The surface covered by this nanobody lay on a stress-response A/B barrel domain-containing protein from Trypanosoma. It comprised a helical face of mixed hydrophobic and polar side chains, a neighbouring nonpolar loop and a few strand residues.

Target sequence: MPSVMHVALFRLRDGMDENKIASLLQAAREEIPGVVEIHFGANKVRSTKHGGLSTNDQTHALVSRHEHKEHFKNYILHPRHLELMQYICSFAVAPATVVNFYANERPHL

Starting nanobody: AVQLQASGGGFVQPGGSLRLSCAASGFTFSIYAIGWFRQAPGKEREFVSAIRWDGSRTYYADSVKGRFTISRDNSKNTVYLQMNSLRAEDTATYYCAAGFELDDGEILYAYWGQGTQVTVSS

The two are predicted to dock like this:
Amino acid sequence: MPSVMHVALFRLRDGMDENKIASLLQAAREEIPGVVEIHFGANKVRSTKHGGLSTNDQTHALVSRHEHKEHFKNYILHPRHLELMQYICSFAVAPATVVNFYANERPHL
Amino acid sequence: AVQLQASGGGFVQPGGSLRLSCAASGFTFSIYAIGWFRQAPGKEREFVSAIRWDGSRTYYADSVKGRFTISRDNSKNTVYLQMNSLRAEDTATYYCAAGFELDDGEILYAYWGQGTQVTVSS
């Protein structure tokens, strides 16, 4: 069964405590079943100098990978995810823009 | 502490009206979808209505469509359910819940309130 990729883009106010977000991410990574990887970061990496794609004012992203669809549904409702989300969203000016998709097998070279 | 408090239930005759309120605290209310559910004794809890975080979309169970209206006031952290043309089969405990709307329109309800009783009888 394919894994689920979860991408959330946020528009957040300043003031997030980096130690607190790191601790919440680590707790989610360690305690929530089926979390393959989870990352949260500010939108700071640039790849073009010539008027590249717009960020649509997104300041941060969360990306996670979950072993199966049922793991992803349980993750959303898990207490550690709720703590993480409540903290992030206390800085939010709108709901996250979310895309979920099944990871595809890559061609072998 | 996250709290959702449902209120406004009571006794009403068939054809009457009630307005339920769901007051929220302890979280950023304005970014959550809110739903109403009901459960009669001996029955499974069933969906009644839901509203998007910004109020831009509303959802209704077929059994209540045209009779119930959901609305929200984010400045007051409150969602309302206006129930008109009430029937005996609307008798139930009504619960509100807050959740996350996924990209396919599914809502995963993470927080649940205490219920308020609605009784419709002659």
């Amino acid at each position: 069964m394919p894994s689920v990729m979860h991408v959330a883009l946020f528009r957040l106010r300043d003031g997030m405590d980096e130690n607190k977000i790191a601790s919440l991410l680590q707790a989610a990574r360690e305690e929530i079943p089926g979390v393959v990887e989870i990352h949260f970061g500010a939108n700071k990496v640039r790849s073009t100098k010539h008027g590249g794609l717009s960020t649509n004012d997104q300041t941060h992203a969360l990306v996670s990978r979950h072993e199966h669809k049922e793991h992803f549904k349980n993750y959303i409702l898990h207490p550690r995810h709720l703590e993480l989300m409540q903290y992030i969203c206390s800085f939010a000016v709108a709901p996250a823009t979310v895309v979920n998709f099944y990871a595809n097998e890559r061609p072998h070279l | 502490a996250v709290q959702l408090q449902a209120s406004g239930g009571g006794f009403v005759q068939p054809g009457g009206s009630l307005r339920l309120s769901c007051a929220a605290s302890g979280f950023t209310f304005s970014i959550y979808a809110i739903g109403w559910f009901r459960q009669a004794p001996g029955k499974e809890r069933e969906f009644v209505s839901a509203i998007r975080w910004d109020g831009s979309r509303t959802y209704y169970a077929d059994s209540v469509k045209g009779r119930f209206t959901i609305s929200r006031d984010n400045s007051k952290n409150t969602v309302y359910l206006q129930m008109n043309s009430l029937r005996a089969e609307d008798t139930a405990t009504y619960y509100c819940a807050a959740g996350f709307e996924l990209d396919d329109g599914e809502i995963l309800y993470a927080y649940w309130g205490q219920g308020t009783q609605v009784t419709v009888s002659s």

Nothing was assayed: all structures, contacts and effects on binding were computed predictions. Numbering runs sequentially along each chain, without an antibody scheme, and residues belong to the binder unless assigned to the target.

## Mutant 1

In p.Trp53Asn + p.Phe100Lys + p.Leu108Lys, three hydrophobic residues became polar. Trp53 in CDR2 had rested on target Pro95; in CDR3, Phe100 had covered target Leu82 and Met85, and Leu108 target Ile76. The predicted binding verdict, against the start: worsened. No reliable pose emerged, perhaps because burying lysines against nonpolar surface is costly.

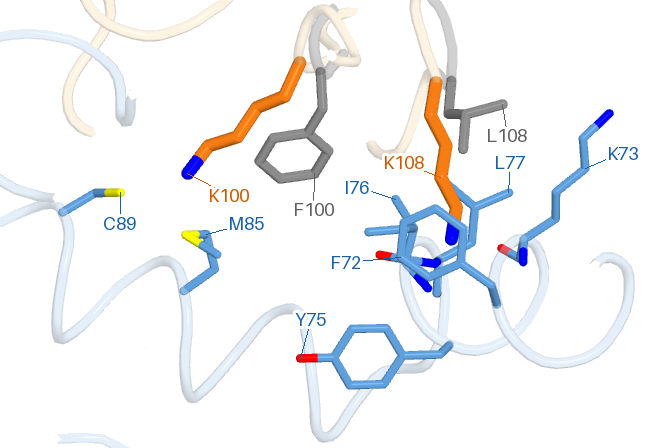
The swaps p.Phe100Lys + p.Leu108Lys overlaid on the earlier pose near target Ile76 and Met85, with old side chains gray, new ones orange and target residues blue. These views use one predicted model apiece and draw its polar contacts as dashes; the description keeps to bonds found in a majority of the models.

## Mutant 2

The swaps p.Tyr32Phe + p.Tyr109Phe + p.Tyr111Lys replaced three tyrosines. Tyr32 in CDR1 had grazed target Gln86; in CDR3, Tyr109 had grazed target Leu77, while Tyr111 lay against target Leu82 and hydrogen-bonded to target Gln86. The modelled grip loosened. The binder could not be placed with confidence, though losing Tyr111's contacts was a plausible cause.

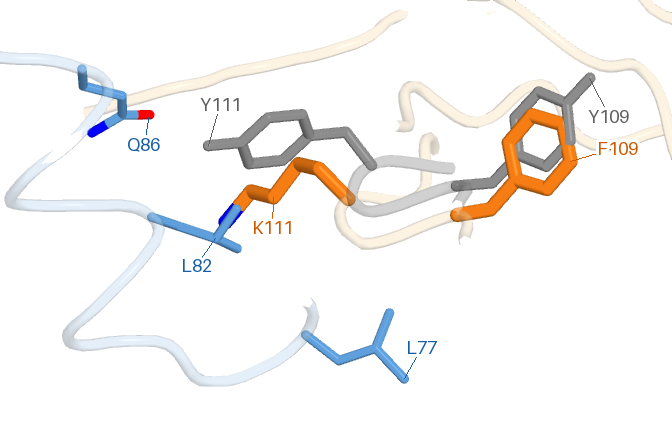
The swaps p.Tyr109Phe + p.Tyr111Lys with target Leu77, Leu82 and Gln86.

## Mutant 3

Before p.Tyr32Phe + p.Trp53Leu + p.Ala110Asp, Tyr32 had brushed target Gln86, Trp53 had met target Pro95, and Ala110 in CDR3 had sat against target Leu82. Under this mutant, interaction was predicted to be disfavoured. Its pose was uncertain; a carboxylate stripped of water beside leucine may have contributed.

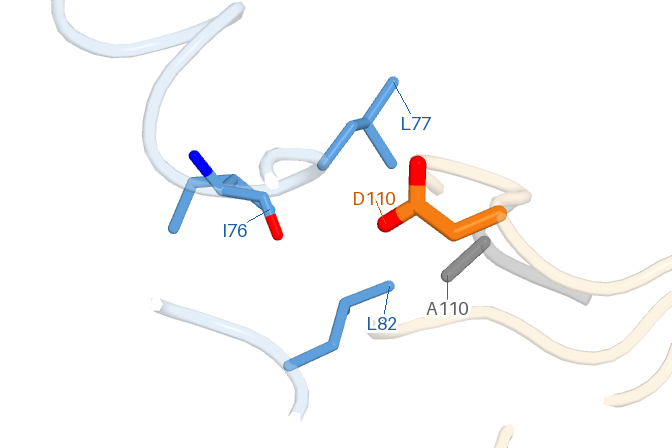
The swap p.Ala110Asp overlaid on the earlier pose, with target Ile76, Leu77 and Leu82.

## Mutant 4

The CDR3 pair p.Glu106Thr + p.Tyr111Asn replaced a glutamate salt-bridged to target Lys73 and the tyrosine contacting target Leu82 and Gln86. Predicted affinity class: compromised. No dependable pose resulted, but threonine lacks the charge and asparagine the ring that those contacts had used.

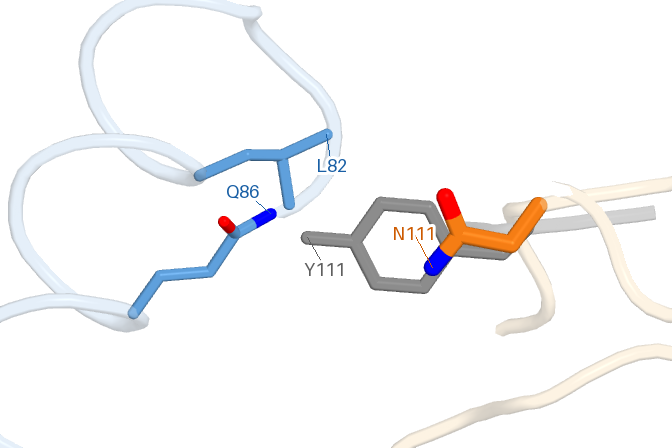
The swap p.Tyr111Asn overlaid on the earlier pose, with target Leu82 and Gln86.

## Mutant 5

With p.Tyr32Phe + p.Trp53Gln + p.Leu108Lys, the outgoing residues had respectively skimmed target Gln86, leaned on target Pro95 and covered target Ile76. The computed verdict was worsened binding. The pose was unresolved and the swaps inseparable, although charge at position 108 was again a suspect. The start remained the best design so far.

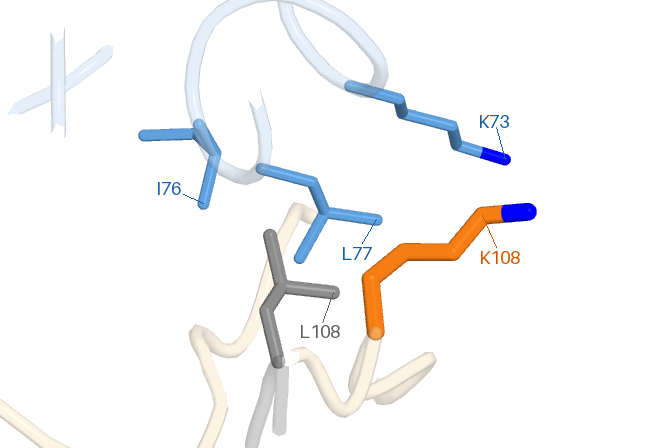
The swap p.Leu108Lys with target Lys73, Ile76 and Leu77.

## Mutant 6

The single swap p.Tyr32Thr shortened a residue that had scarcely reached target Gln86. The predicted grip tightened, and Thr32 was carried forward. It made no lasting contact itself, but the pose shifted: Phe29 gained target Ala92, Val93 and Ala94, while Ile31 left target Cys89 and Pro95, and Trp53 left target Pro95. The benefit probably came from reseating CDR1 on the target loop.

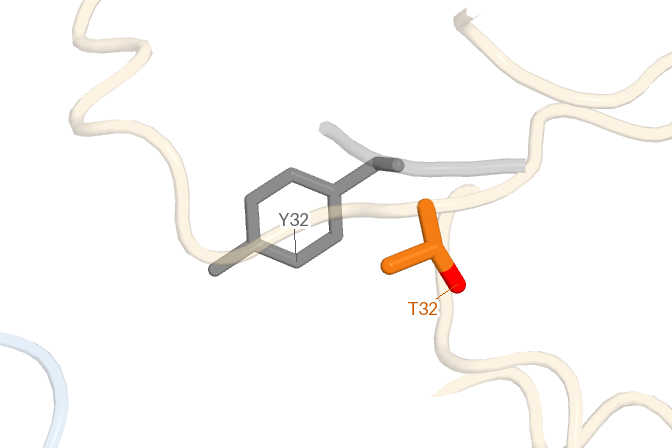
The swap p.Tyr32Thr, with the old binder overlaid on the new pose and no target residue near enough to draw.

## Mutant 7

Before p.Phe29Leu + p.Ser30Tyr + p.Glu106Tyr, Phe29 had spanned target Ala92 to Pro95, its CDR1 neighbour Ser30 had touched target Cys89, and Glu106 had paired with target Lys73. Interaction was predicted to be strongly disfavoured relative to the Thr32 design. Without a trustworthy pose, the lost charge pair and added bulk at position 30 both remained possible causes.

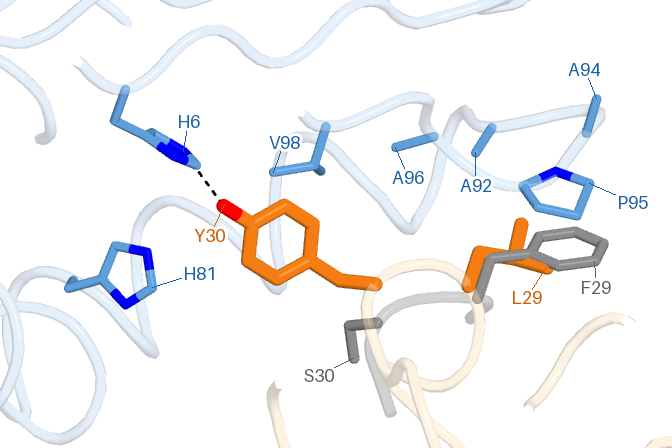
The swaps p.Phe29Leu + p.Ser30Tyr with target Ala92, Ala94, Pro95 and Ala96.

## Mutant 8

The pair p.Phe100Leu + p.Leu102Val trimmed two CDR3 residues: Phe100 had lain on target Ile76 and Leu82, and Leu102 on target Lys73. Expected affinity class: severely compromised. No convincing pose was found. Both replacements were nonpolar, suggesting that size and shape mattered on this helical face as well as hydrophobicity.

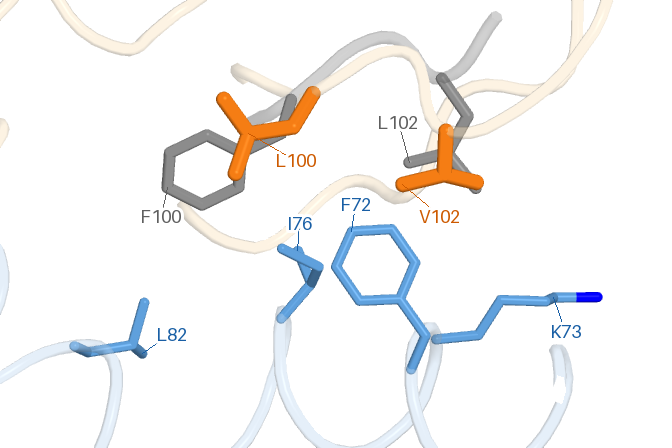
The swaps p.Phe100Leu + p.Leu102Val with target Phe72, Lys73, Ile76 and Leu82.

## Mutant 9

The swap p.Trp53Gln replaced a ring that had no stable target contact in the best design so far. The modelled binding verdict: worsened. Gln53 found no steady partner either, and Ser30 lost its contact with target Cys89. The effect seemed indirect, since contacts at position 53 did not explain it.

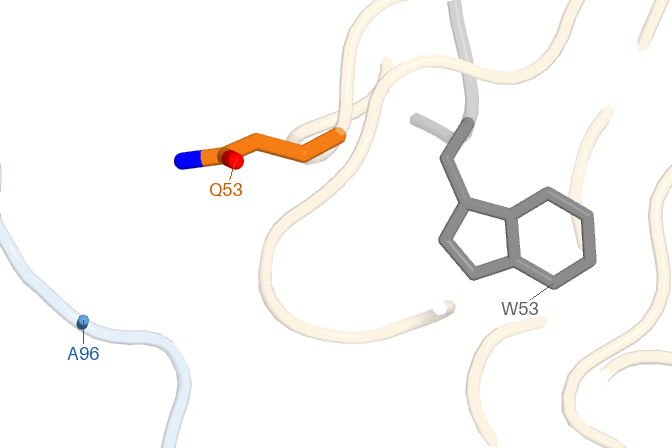
The swap p.Trp53Gln with target Ala96.

## Mutant 10

In p.Phe29Leu, an aliphatic side chain replaced the ring lying along target Ala92 to Pro95. The computed grip neither tightened nor loosened appreciably, and Phe29 stayed. Leu29 kept target Ala92, Ala94 and Pro95, so aromaticity appeared dispensable. This swap alone was therefore unlikely to explain mutant 7.

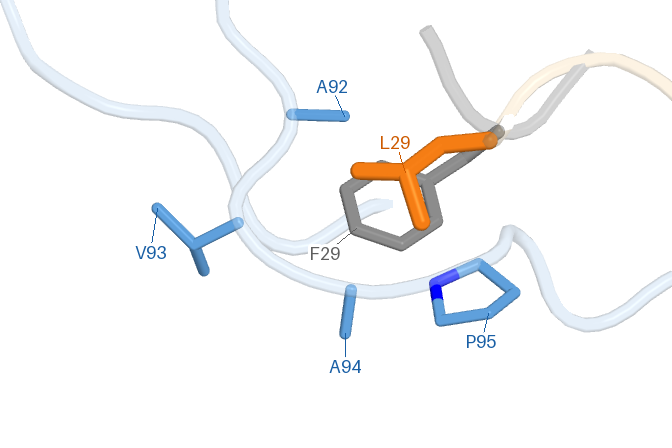
The swap p.Phe29Leu with target Ala92, Val93, Ala94 and Pro95.

## Mutant 11

The pair p.Ser30Leu + p.Trp53Gln changed the serine touching target Cys89 and the unengaged tryptophan. Under this mutant, predicted interaction was strongly favoured, and both swaps were kept. Leu30 reached target Met85, Gln86 and Cys89, framework Val2 gained target Gln86, and Gln53 had no steady contact. Because p.Trp53Gln alone had fared worse, the gain probably came from leucine's larger nonpolar surface.

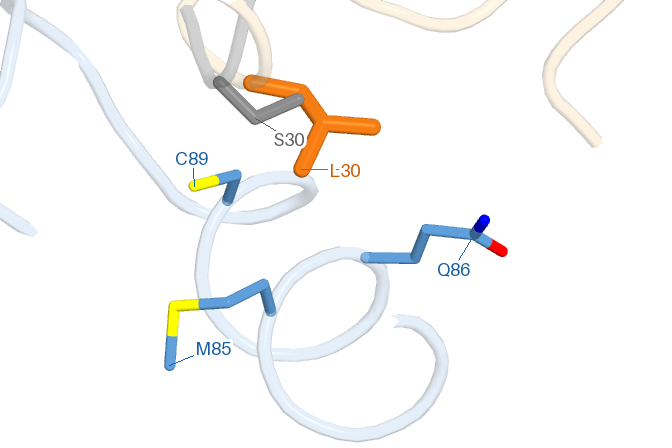
The swap p.Ser30Leu with target Met85, Gln86 and Cys89.

## Mutant 12

Before p.Leu30Ser + p.Tyr109Phe, Leu30 had covered target Met85, Gln86 and Cys89, and Tyr109 had brushed target Leu77. Predicted affinity class: heavily compromised. Ser30 only grazed target Met85 and Cys89, and both Val2 and Tyr111 lost target Gln86. Phe109 kept the same faint contact, which pointed to the missing leucine.

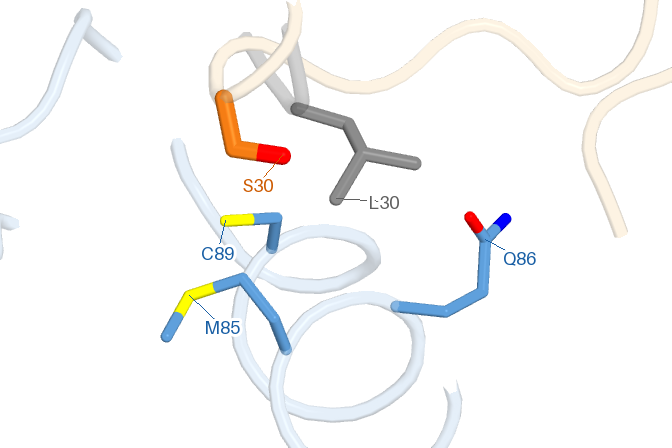
The swap p.Leu30Ser with target Met85, Gln86 and Cys89.

## Mutant 13

The swaps p.Glu106Trp + p.Tyr111Met replaced the charge partner of target Lys73 and the tyrosine engaging target Leu82 and Gln86. The predicted verdict was greatly worsened binding. No pose could be trusted. As in mutant 4, both positions changed together; hydrophobic bulk apparently could not replace the salt bridge and hydroxyl hydrogen bond.

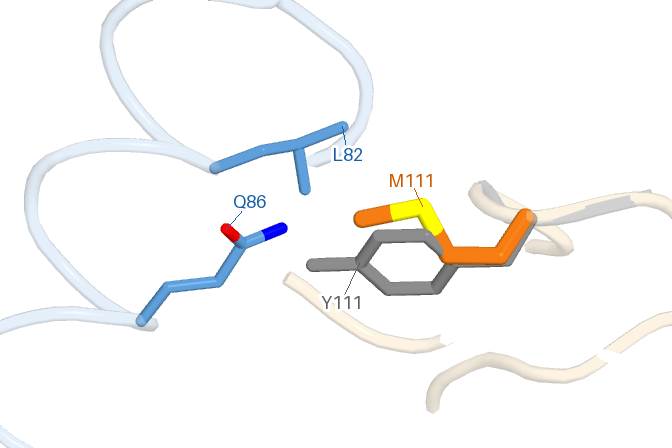
The swap p.Tyr111Met overlaid on the earlier pose, with target Leu82 and Gln86.

## Mutant 14

In p.Thr32Tyr + p.Arg57Thr + p.Leu102Ile, neither Thr32 nor CDR2's Arg57 had held a steady contact, while Leu102 had rested on target Lys73. The modelled grip tightened, and all three swaps were carried forward.

Ile102 lay against target Phe72, Lys73 and Ile76, its backbone hydrogen-bonding to target Asn100. The pose shifted: Tyr32 and Thr28 met target Cys89, and Leu30 took over target Ala92 and Val93 from Phe29. Isoleucine's branching may have suited the helix, but no swap was isolated. Tyrosine's return suggested that the preference at position 32 depended on its surroundings.

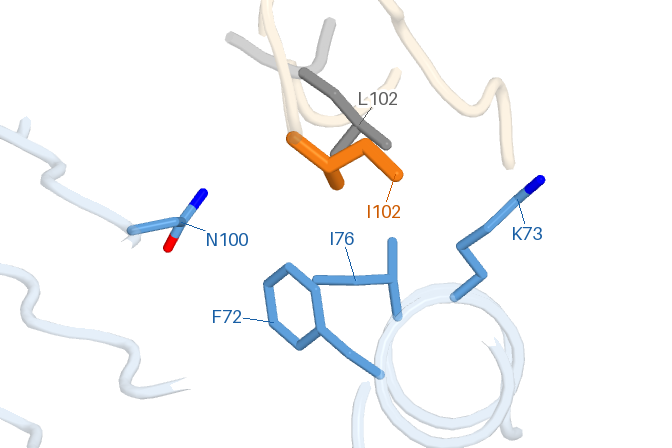
The swap p.Leu102Ile with target Phe72, Lys73, Ile76 and Asn100.

## Mutant 15

Before p.Thr28Phe + p.Gln53Asp, Thr28 in CDR1 had touched target Cys89, and Gln53 had come to hydrogen-bond with the backbone of target Ala96. Interaction was computed to be strongly disfavoured. Phe28 contacted target Gln86 and Cys89, but Asp53 merely skimmed target Pro95 and Ala96. Leu30 lost target Ala92 and its backbone bond to target Ala96, and Ile31 lost target Phe10. Either the larger ring or the loss of glutamine's amide could have unseated CDR1.

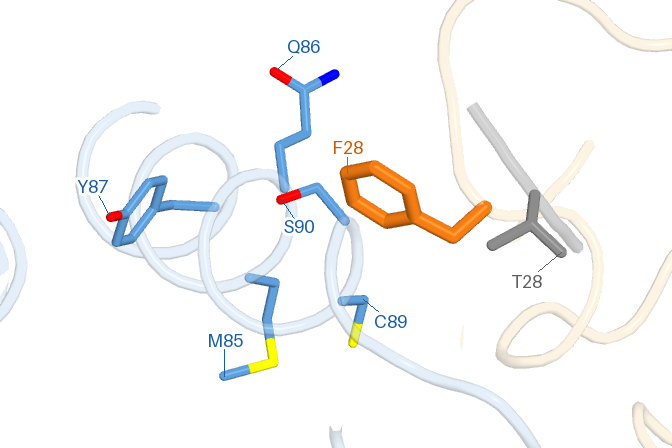
The swap p.Thr28Phe with target Met85, Gln86 and Cys89.

## Mutant 16

The swap p.Leu30His changed the leucine that now lay along target Ala92 to Pro95, bonded backbone to backbone with target Ala96. Expected affinity class: severely compromised. His30 kept only target Ala94 and Pro95. Tyr111 gained target Leu82, but Ile31 lost target Phe10, Met85 and Ala96. A flat, polar ring probably fitted this loop poorly and displaced its neighbour.

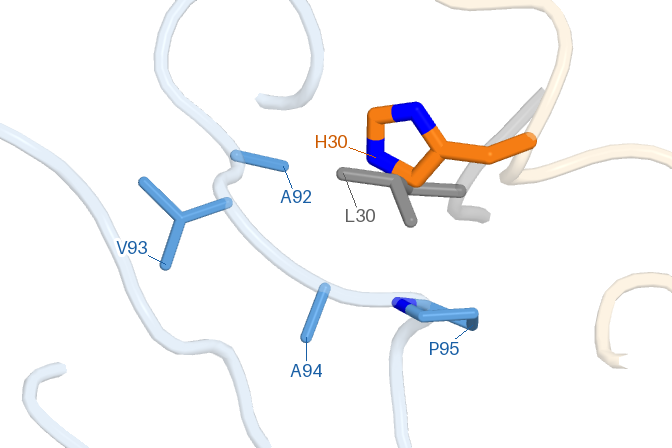
The swap p.Leu30His with target Ala92, Val93, Ala94 and Pro95.

## Mutant 17

With p.Leu30Arg, a charged residue replaced the same leucine on target Ala92 to Ala96. The computed binding verdict: greatly worsened. Arg30 hydrogen-bonded to the backbone of target Ala92 but approached target Arg13. Ile31 lost the same three contacts, and Tyr111 again gained target Leu82. Lost packing and charge repulsion likely outweighed the new bond.

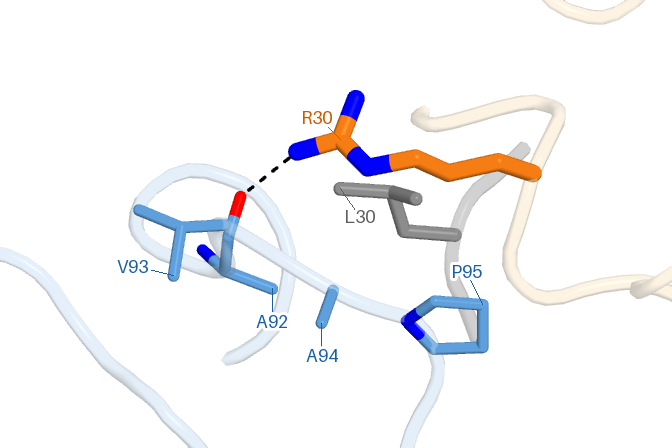
The swap p.Leu30Arg with target Ala92, Val93, Ala94 and Pro95.

## Mutant 18

Before p.Gln53Tyr + p.Phe100Leu + p.Leu108Glu, Gln53 had bonded to the backbone of target Ala96. Phe100 had covered target Ile76, His81, Leu82 and Met85, and Leu108 target Lys73, Ile76 and Leu77. The predicted grip loosened sharply. No reliable pose remained; reduced packing and a charge beside target Ile76 were plausible causes, though Tyr53 could also have contributed.

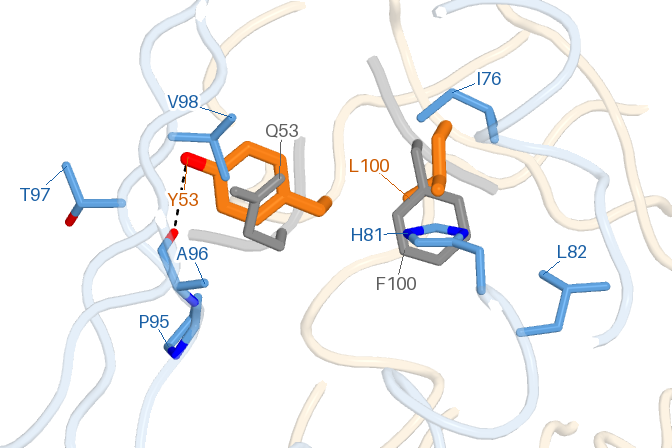
The swaps p.Gln53Tyr + p.Phe100Leu with target Ile76, His81, Leu82, Pro95 and Ala96.

## The resulting design

Mutant 14 was the best overall, with a confidently modelled interface and far better predicted binding than the start. It differed from the start by p.Ser30Leu + p.Trp53Gln + p.Arg57Thr + p.Leu102Ile.

Final nanobody: AVQLQASGGGFVQPGGSLRLSCAASGFTFLIYAIGWFRQAPGKEREFVSAIRQDGSTTYYADSVKGRFTISRDNSKNTVYLQMNSLRAEDTATYYCAAGFEIDDGEILYAYWGQGTQVTVSS

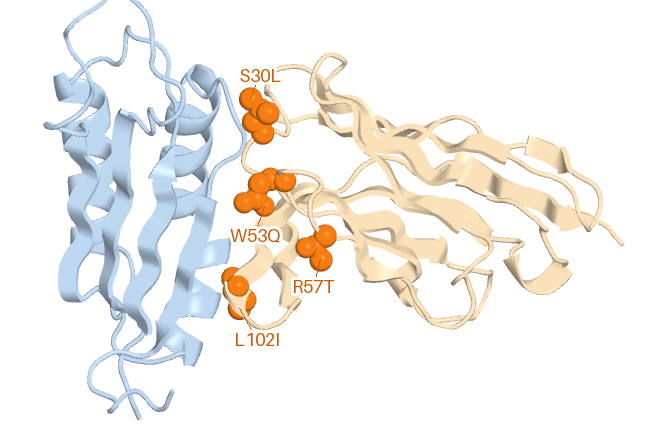
The whole final complex, with the target pale blue, the binder pale orange and side chains differing from the start as orange spheres.

The predictions favoured two hydrophobic anchors. In CDR1, the clearest preference was for leucine at position 30, lying along target Ala92 to Ala96, with Ile31 reaching target Phe10 and Met85. In CDR3, aromatic Phe100, aliphatic Ile102 and Leu108, and small Ala110 covered the helical face around target Ile76 and Leu82. Polar partners completed the interface: acidic Asp103 and Glu106 for target Lys69 and Lys73, Tyr111 for target Gln86, and Gln53 for the backbone of target Ala96.

The predictions argued against serine, histidine or arginine in place of Leu30. On the less direct evidence of combined swaps, they also favoured keeping Glu106 and Tyr111, preserving the ring of Phe100, and avoiding charge at positions 100, 108 and 110.